The most distinctive residue of this site is an isoleucine flanked by two glycines, a greasy side chain on a polar loop. It belongs to the target, a CPXCG motif-containing cysteine-rich protein from the Alteromonas/Salinimonas group, and the binder is a nanobody.

Target sequence: MNANEQHEYMCPHCNHINEIEHDCIRNMYKEQYTKCSECGANLEIVPADGIGDQINLVVSVAAPDNAIS

Starting nanobody: QVQLVESGGGSVQAGGSLRLSCAASGQSLSNFVAGWFRQAPGKEREGVAALNPVLGRTYYADSVKGRFTVSLDNAKNTVYLQMNSLKPEDTALYYCAAVDLRTATNAHEGLVDYWGQGTQVTVSA

The predicted pose of the binder on its target:
């Protein structure tokens, strides 16, 4: 596993490009929550399959204070 | 609100080349992960190639790496798939696909927002 790999994604609310370290994405197909670094929107990220066995970050706006399950 | 029209399919002998085109209308493809899927008879549809223009990333199925190249012409709002060194196993119906950049960073069949109708590629031995 190469440390320092970053995955970019776009905030669906403000279009800011955010980053998440690869090491923070360990639960494929399970939602995780973060905040956009620019606008503070609560975001749901689901790491999923993509073309070429490369990760696909599926992103949506989550409700405020959404509980992490 | 996005219409995708593929062209460029046809029949070719193994070792040959084809270039598929997918012209989009309604919205700019610069707002999408644009790409190509294919479905051979009796098989499930599979991802072939995709381009995320905001992240500057291209993705290819292992079976086509080094042979296929995806590209985008913003002025023509058209995504291309250059297919070189074609093999009989590349025979399939090829679909253009667009995935909203705000919802995904790569492409997967279950997340495609807009599909084209497909163009047939047939590669004979």
């Amino acid at each position: 596993m190469n440390a320092n790999e970053q995955h970019e994604y776009m905030c669906p609310h403000c279009n800011h490009i955010n980053e998440i370290e690869h090491d923070c994405i360990r639960n494929m197909y399970k939602e995780q929550y973060t905040k956009c670094s620019e606008c503070g929107a609560n975001l749901e990220i689901v790491p999923a399959d993509g073309i070429g066995d490369q990760i696909n970050l599926v992103v949506s706006v989550a409700a405020p204070d959404n509980a992490i399950s | 609100q996005v219409q995708l029209v593929e062209s460029g399919g046809g029949s070719v002998q193994a070792g040959g080349s084809l270039r598929l085109s997918c012209a989009a209308s309604g919205q700019s493809l610069s707002n999408f992960v644009a790409g190509w899927f294919r479905q051979a008879p009796g098989k499930e549809r599979e991802g072939v190639a995709a381009l995320n223009p905001v992240l500057g990333r291209t993705y290819y199925a292992d079976s086509v790496k080094g042979r296929f190249t995806v590209s985008l012409d913003n002025a023509k709002n058209t995504v291309y798939l250059q297919m070189n060194s074609l093999k009989p196993e590349d025979t399939a119906l090829y679909y253009c696909a667009a995935v909203d950049l705000r919802t995904a960073t790569n492409a997967h069949e279950g997340l495609v927002d807009y599909w084209g109708q497909g163009t047939q590629v047939t590669v004979s031995a």

Every structure and outcome here is computed, and none is measured. Numbering runs sequentially along each chain, without an antibody scheme, and all mutations are in the binder.

Initially, the binder's CDR3 hydrogen-bonds along the target's Leu57 to Val59 strand and its Ile51 loop. CDR2 covers target Met10 and Ile17, and its Arg57 forms a salt bridge with target Glu8. Each design is built on, and compared with, the running best.

## Design 1

Predicted binding verdict for Thr105 to Tyr with Ala107 to Trp: much worse. Thr105 packs on target Tyr9 and hydrogen-bonds to Asn56 and Leu57, while Ala107 lies against target Ile51. The variant has no reliable pose, perhaps because two large rings crowd these close contacts.

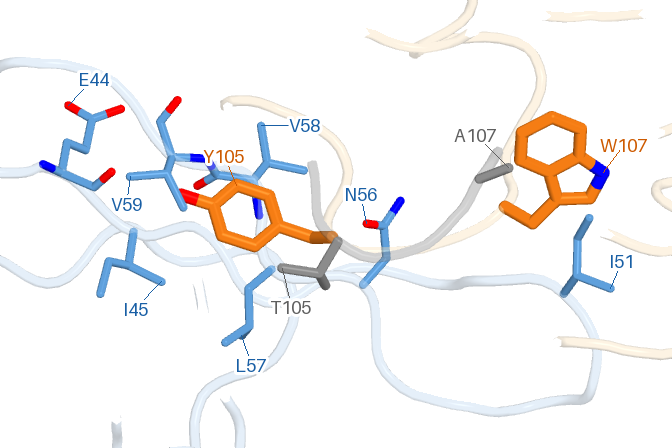
Thr105 to Tyr and Ala107 to Trp, overlaid on the earlier pose, with old side chains gray, new ones orange and target residues, including Ile51 and Leu57, blue. Here and below, any dashes link polar atoms that lie close in one sampled model; some don't hold up in repeat predictions, and the text doesn't count them.

## Design 2

There is reason to expect that Asn106 to Leu makes binding far weaker. This CDR3 asparagine hydrogen-bonds to the backbone of target Ile51 and Gln54. Leucine is similar in size but has no amide to do that, and the complex becomes uncertain.

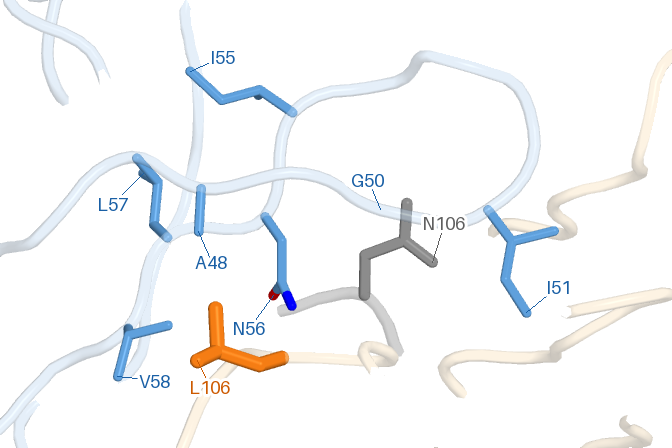
Asn106 to Leu, overlaid on the earlier pose, near target Ile51 and Asn56.

## Design 3

With Tyr59 to Thr and Thr103 to Ile, the modelled interaction is weakened. In CDR2, Thr59 still touches target Ile51 and Gln54 and adds a hydrogen bond to the Ile51 backbone. Ile103 keeps its backbone bond to target Val59. Framework Phe37 reaches target Ile51, and a Lys65 salt bridge to target Asp53 replaces an unfavorable approach by binder Asp62. These apparent gains leave the decline unexplained.

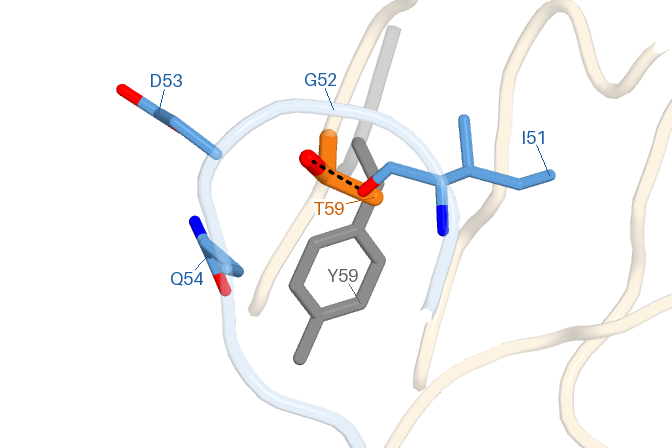
Tyr59 to Thr beside target Ile51 and Gln54.

## Design 4

The predicted verdict on Ala107 to Asp with His108 to Arg is much worse binding, with no dependable pose. His108 originally rests on target Asp49, so arginine looks plausible there. Aspartate, however, would put a charge against hydrophobic target Ile51, although either mutation could be responsible.

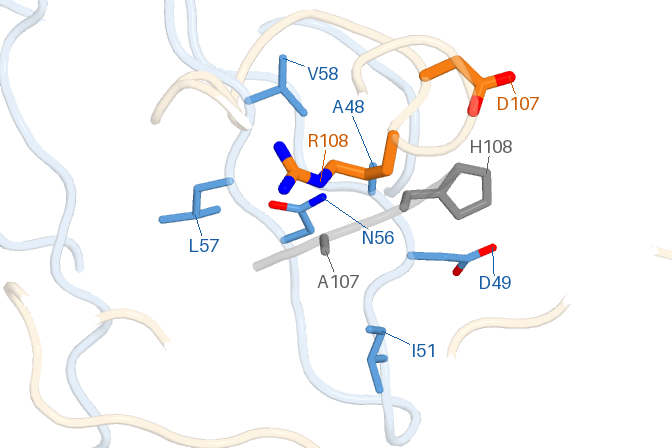
Ala107 to Asp and His108 to Arg, overlaid on the earlier pose, near target Asp49 and Ile51.

## Design 5

Expect Ala50 to Leu with Leu55 to Gln, both in CDR2, to weaken binding greatly. Ala50 only grazes target Ile51, while Leu55 lies on target Glu8 and Ile17. No clear docking emerges, possibly from crowding at the first position or lost hydrophobic contact at the second.

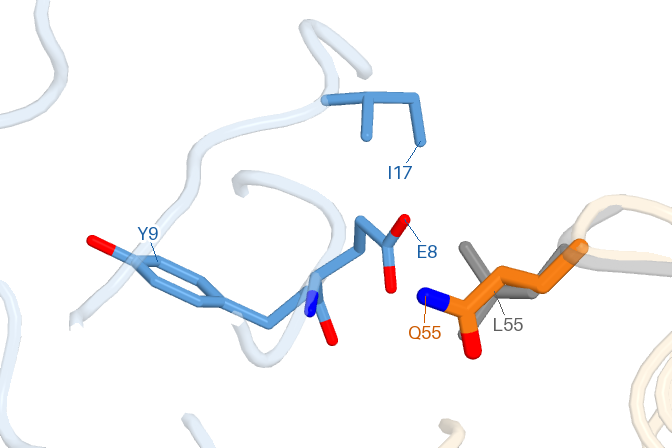
Leu55 to Gln, overlaid on the earlier pose, near target Glu8 and Ile17.

## Design 6

In the variant with Tyr59 to Lys and Ala104 to Val, the computed interaction is greatly weakened and its geometry uncertain. Lysine removes the ring covering target Ile51 and Gln54. Valine adds branching where alanine skims target Asn56 to Val58. Either could disturb the fit.

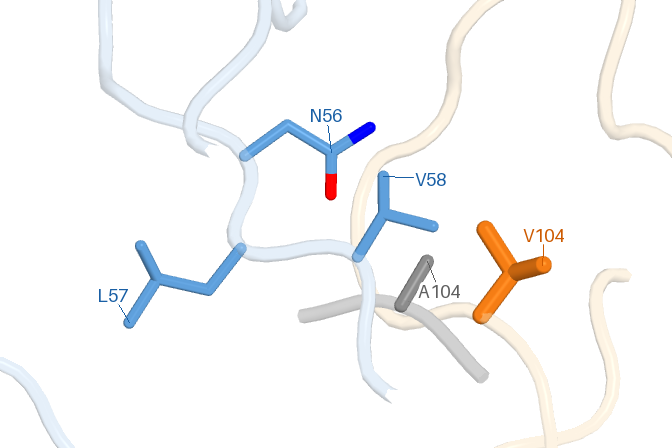
Ala104 to Val, overlaid on the earlier pose, beside target Asn56, Leu57 and Val58.

## Design 7

Predicted verdict for Thr105 to Ile with Ala107 to Ser: far poorer binding, without a trustworthy pose. Isoleucine lacks the hydroxyl that bonds to the backbone of target Leu57, and serine brings polarity to target Ile51. Both designs that remove this hydroxyl fare badly, but both also alter position 107.

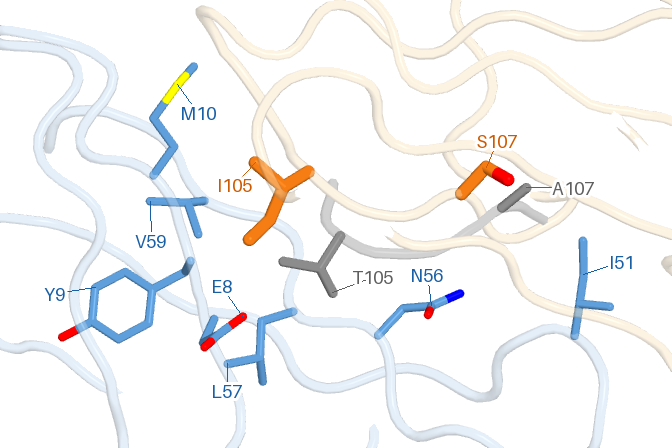
Thr105 to Ile and Ala107 to Ser near target Tyr9, Ile51 and Leu57.

## Design 8

Asn106 to Thr can be expected to make binding much weaker, and the binder is no longer placed with confidence. Threonine can hydrogen-bond, but it is probably too short to bridge the backbone of target Ile51 and Gln54. Polarity alone seems insufficient.

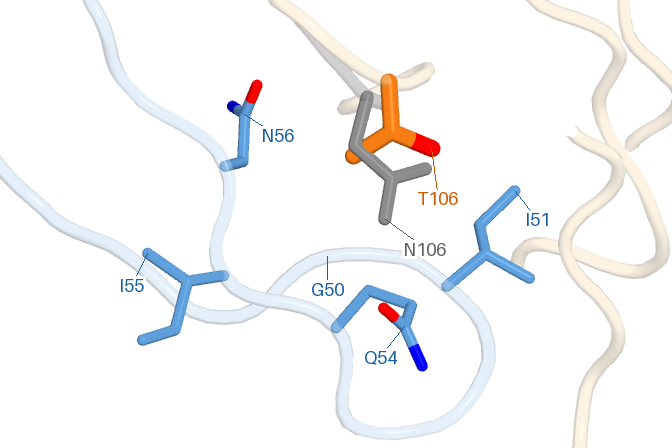
Asn106 to Thr beside target Ile51, Gln54 and Asn56.

## Design 9

In the Thr103 to Ser variant, the predicted interaction is preserved. The bond to target Val59 uses backbone atoms on both sides, so it survives the loss of a methyl group. With no clear gain, Thr103 stays.

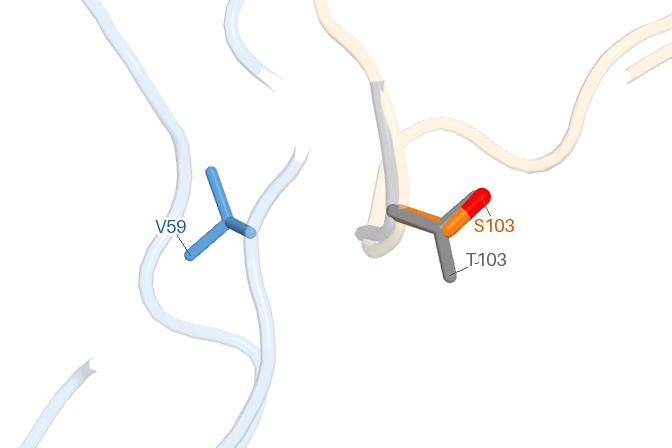
Thr103 to Ser beside target Val59.

## Design 10

The computed verdict on Leu101 to Asn is improved binding. Both side chains only brush target Met10, so local contacts do not explain it. Binder Phe37 gains contact with target Ile51, which may reflect a small repositioning, though the same contact appears in the weaker design 3. This becomes the running best.

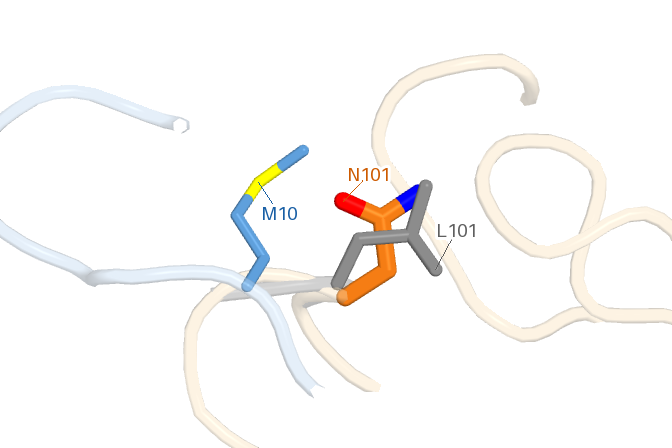
Leu101 to Asn near target Met10.

## Design 11

There is reason to expect far weaker binding from Asn106 to Phe. The ring cannot replace the amide's hydrogen bonds and may be too large for the space by target Gly50 and Asn56. No convincing complex results.

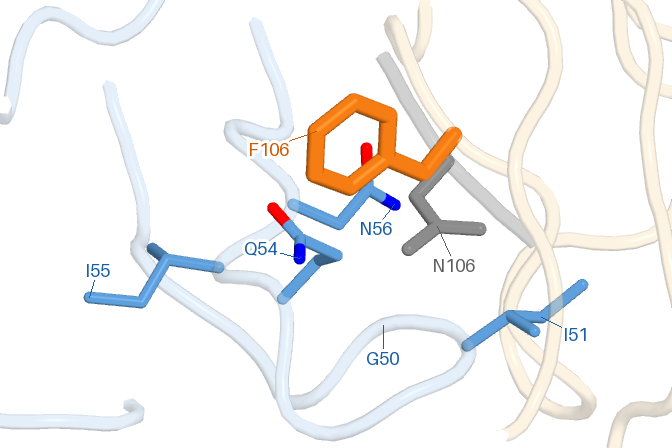
Asn106 to Phe beside target Gly50, Ile51 and Asn56.

## Design 12

With Thr103 to Val and Ala104 to Gly, the modelled interaction is weakened. The backbone bond to target Val59 and the faint contact with target Asn56 to Val58 both persist, leaving no obvious cause. Glycine may loosen CDR3, or position 103 may prefer a hydroxyl, which would also fit the isoleucine and serine results.

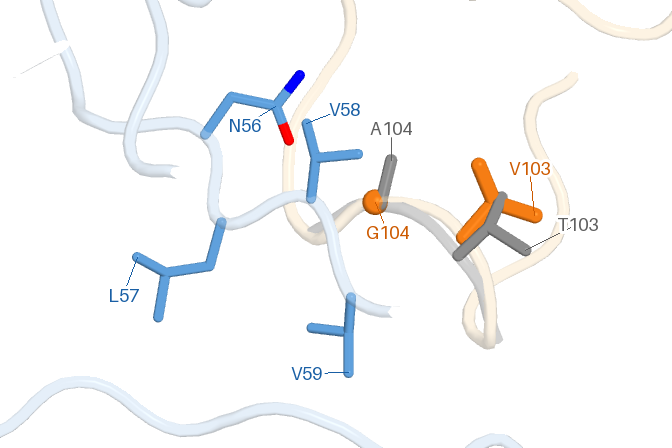
Thr103 to Val and Ala104 to Gly along target Asn56 to Val59.

## Design 13

Predicted binding verdict for Ala107 to Leu with His108 to Asn: improved. Leu107 keeps the backbone bond to target Ile51 and offers it a larger hydrophobic surface. Asn108 trades histidine's packing on target Asp49 for a hydrogen bond to that residue's backbone. Either or both may help, and the pair joins Asn101 in the running best.

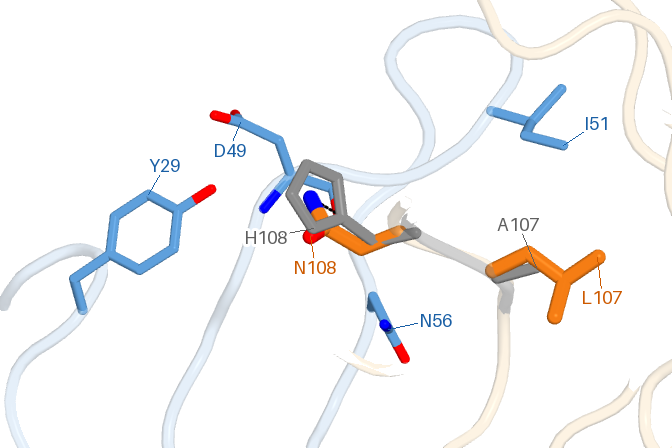
Ala107 to Leu and His108 to Asn beside target Tyr29, Asp49 and Ile51.

## Design 14

Expect Asn106 to Tyr to make binding far weaker, with no credible pose. Tyrosine has a hydroxyl, but it sits beyond a bulky ring, probably too far out to reproduce the bonds to target Ile51 and Gln54. Like the earlier replacements, it suggests that both the length and the chemistry of asparagine matter.

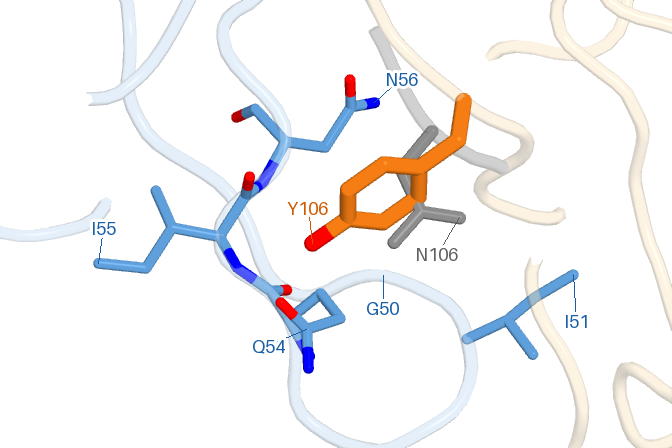
Asn106 to Tyr beside target Ile51, Gln54 and Asn56.

## Design 15

In the Leu111 to Tyr variant, the predicted interaction is strengthened. This CDR3 leucine makes only glancing contact with target Ala48, Asn56 and Val58. Tyrosine packs against Ala48 and Val58 and reaches target Tyr29, so its longer, flat side chain probably covers a hydrophobic patch that leucine leaves open. Tyr111 enters the running best.

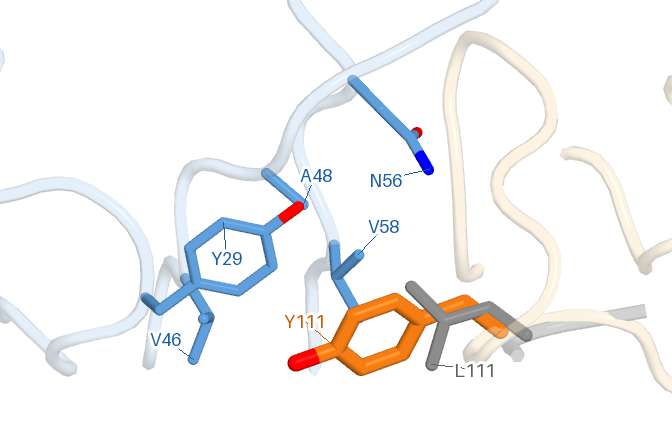
Leu111 to Tyr beside target Tyr29, Ala48 and Val58.

## Design 16

The computed verdict on Arg102 to Leu is much worse binding. In the running best, this CDR3 arginine lies across target Met10 and Pro12. Leucine would seem to suit those nonpolar neighbors, yet the docking becomes unreliable, and the contacts do not say why.

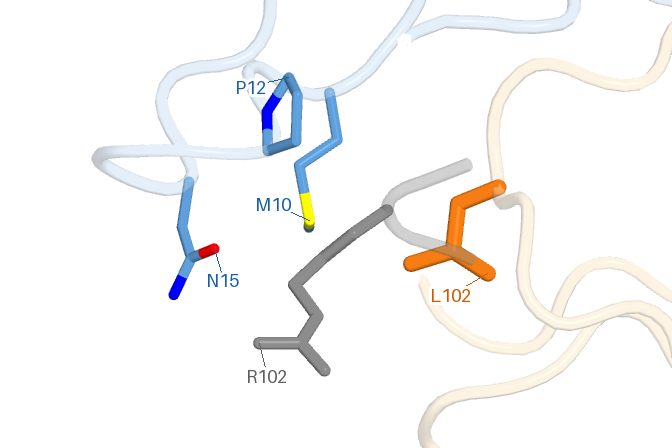
Arg102 to Leu, overlaid on the earlier pose, near target Met10 and Pro12.

## Design 17

Val54 to Ile is expected to make binding neither stronger nor weaker. Both CDR2 side chains rest on target Met10, and the extra carbon finds no new partner. Val54 is kept.

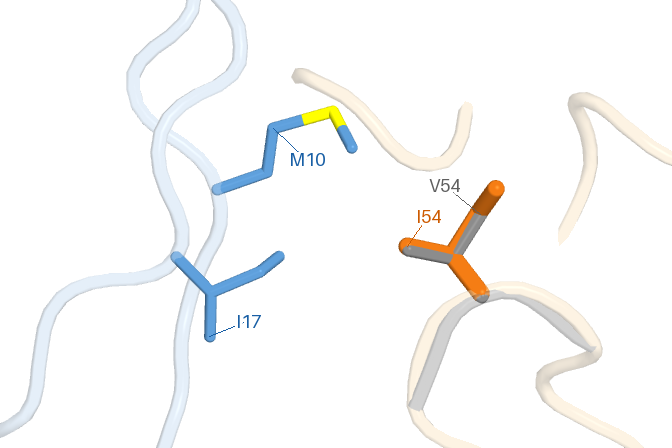
Val54 to Ile near target Met10 and Ile17.

## Design 18

With Asn101 to Ala and Arg102 to Leu, the modelled interaction is preserved. Ala101 hardly meets target Met10, while Leu102 takes over arginine's packing on Met10 and Pro12. Compared with design 16, alanine makes leucine tolerable, perhaps by changing how the loop sits. Arginine is therefore replaceable in some settings, but neither mutation is carried forward.

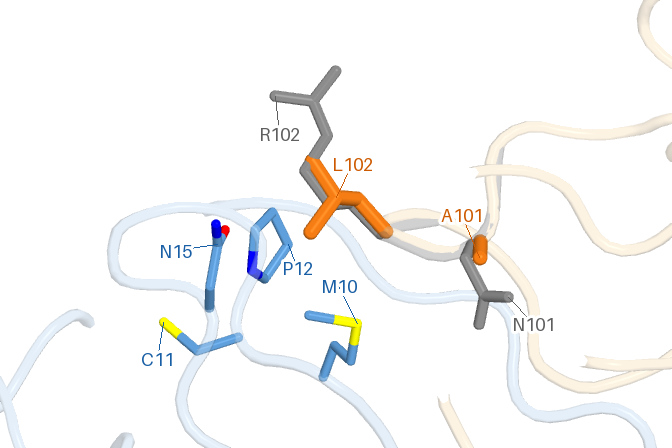
Asn101 to Ala and Arg102 to Leu near target Met10 and Pro12.

## Design 19

Predicted verdict for Val54 to Ile with Arg102 to Leu: much worse binding, and no settled pose. Both positions normally touch target Met10. Since Ile54 alone is neutral and Leu102 alone is damaging, the likely cause is again leucine next to Asn101.

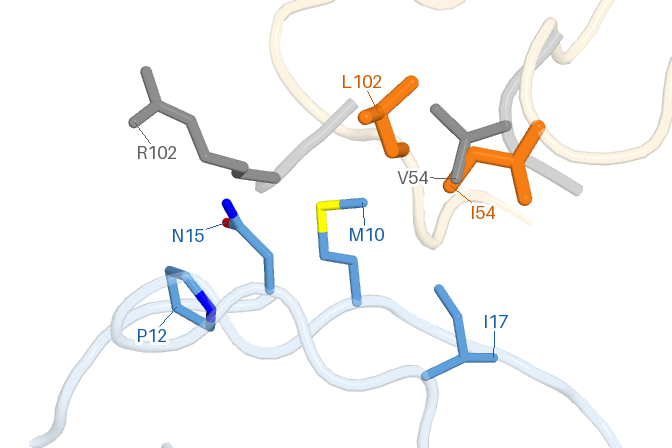
Val54 to Ile and Arg102 to Leu, overlaid on the earlier pose, near target Met10, Pro12 and Ile17.

## What the target wants

The overall best is design 15, carrying Leu101 to Asn, Ala107 to Leu, His108 to Asn and Leu111 to Tyr. It is predicted to bind far better than the start, with a confidently modelled interface in which Asn108 also hydrogen-bonds to target Tyr29.

Final nanobody: QVQLVESGGGSVQAGGSLRLSCAASGQSLSNFVAGWFRQAPGKEREGVAALNPVLGRTYYADSVKGRFTVSLDNAKNTVYLQMNSLKPEDTALYYCAAVDNRTATNLNEGYVDYWGQGTQVTVSA

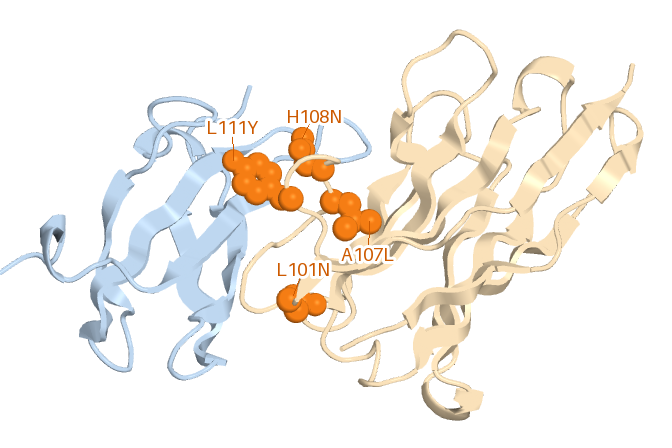
The final complex, with the target pale blue, the binder pale orange and side chains that differ from the start as orange spheres.

The predictions favor a CDR3 that hydrogen-bonds to the target's backbone and surrounds those bonds with hydrophobic packing. Binder Asn106 is the clearest requirement, since leucine, threonine, phenylalanine and tyrosine all fare far worse. Thr105 looks worth keeping for its bond to target Leu57, and position 103 accepts threonine or serine.

Around that core, the models favor an aromatic at binder position 111 over target Tyr29, Ala48 and Val58. They also favor Leu107 against target Ile51 together with Asn108 at target Asp49, and asparagine over leucine at 101. In CDR2, valine or isoleucine at 54 suits target Met10. Leu55, Tyr59 and the Arg57 salt bridge remain in the best design, though none is tested alone.

The predictions argue against replacing Asn106 or putting Leu102 beside Asn101. On the weaker evidence of paired mutations, they also discourage losing the hydroxyl at 103 or 105, and placing a charged, polar or very bulky side chain at 107.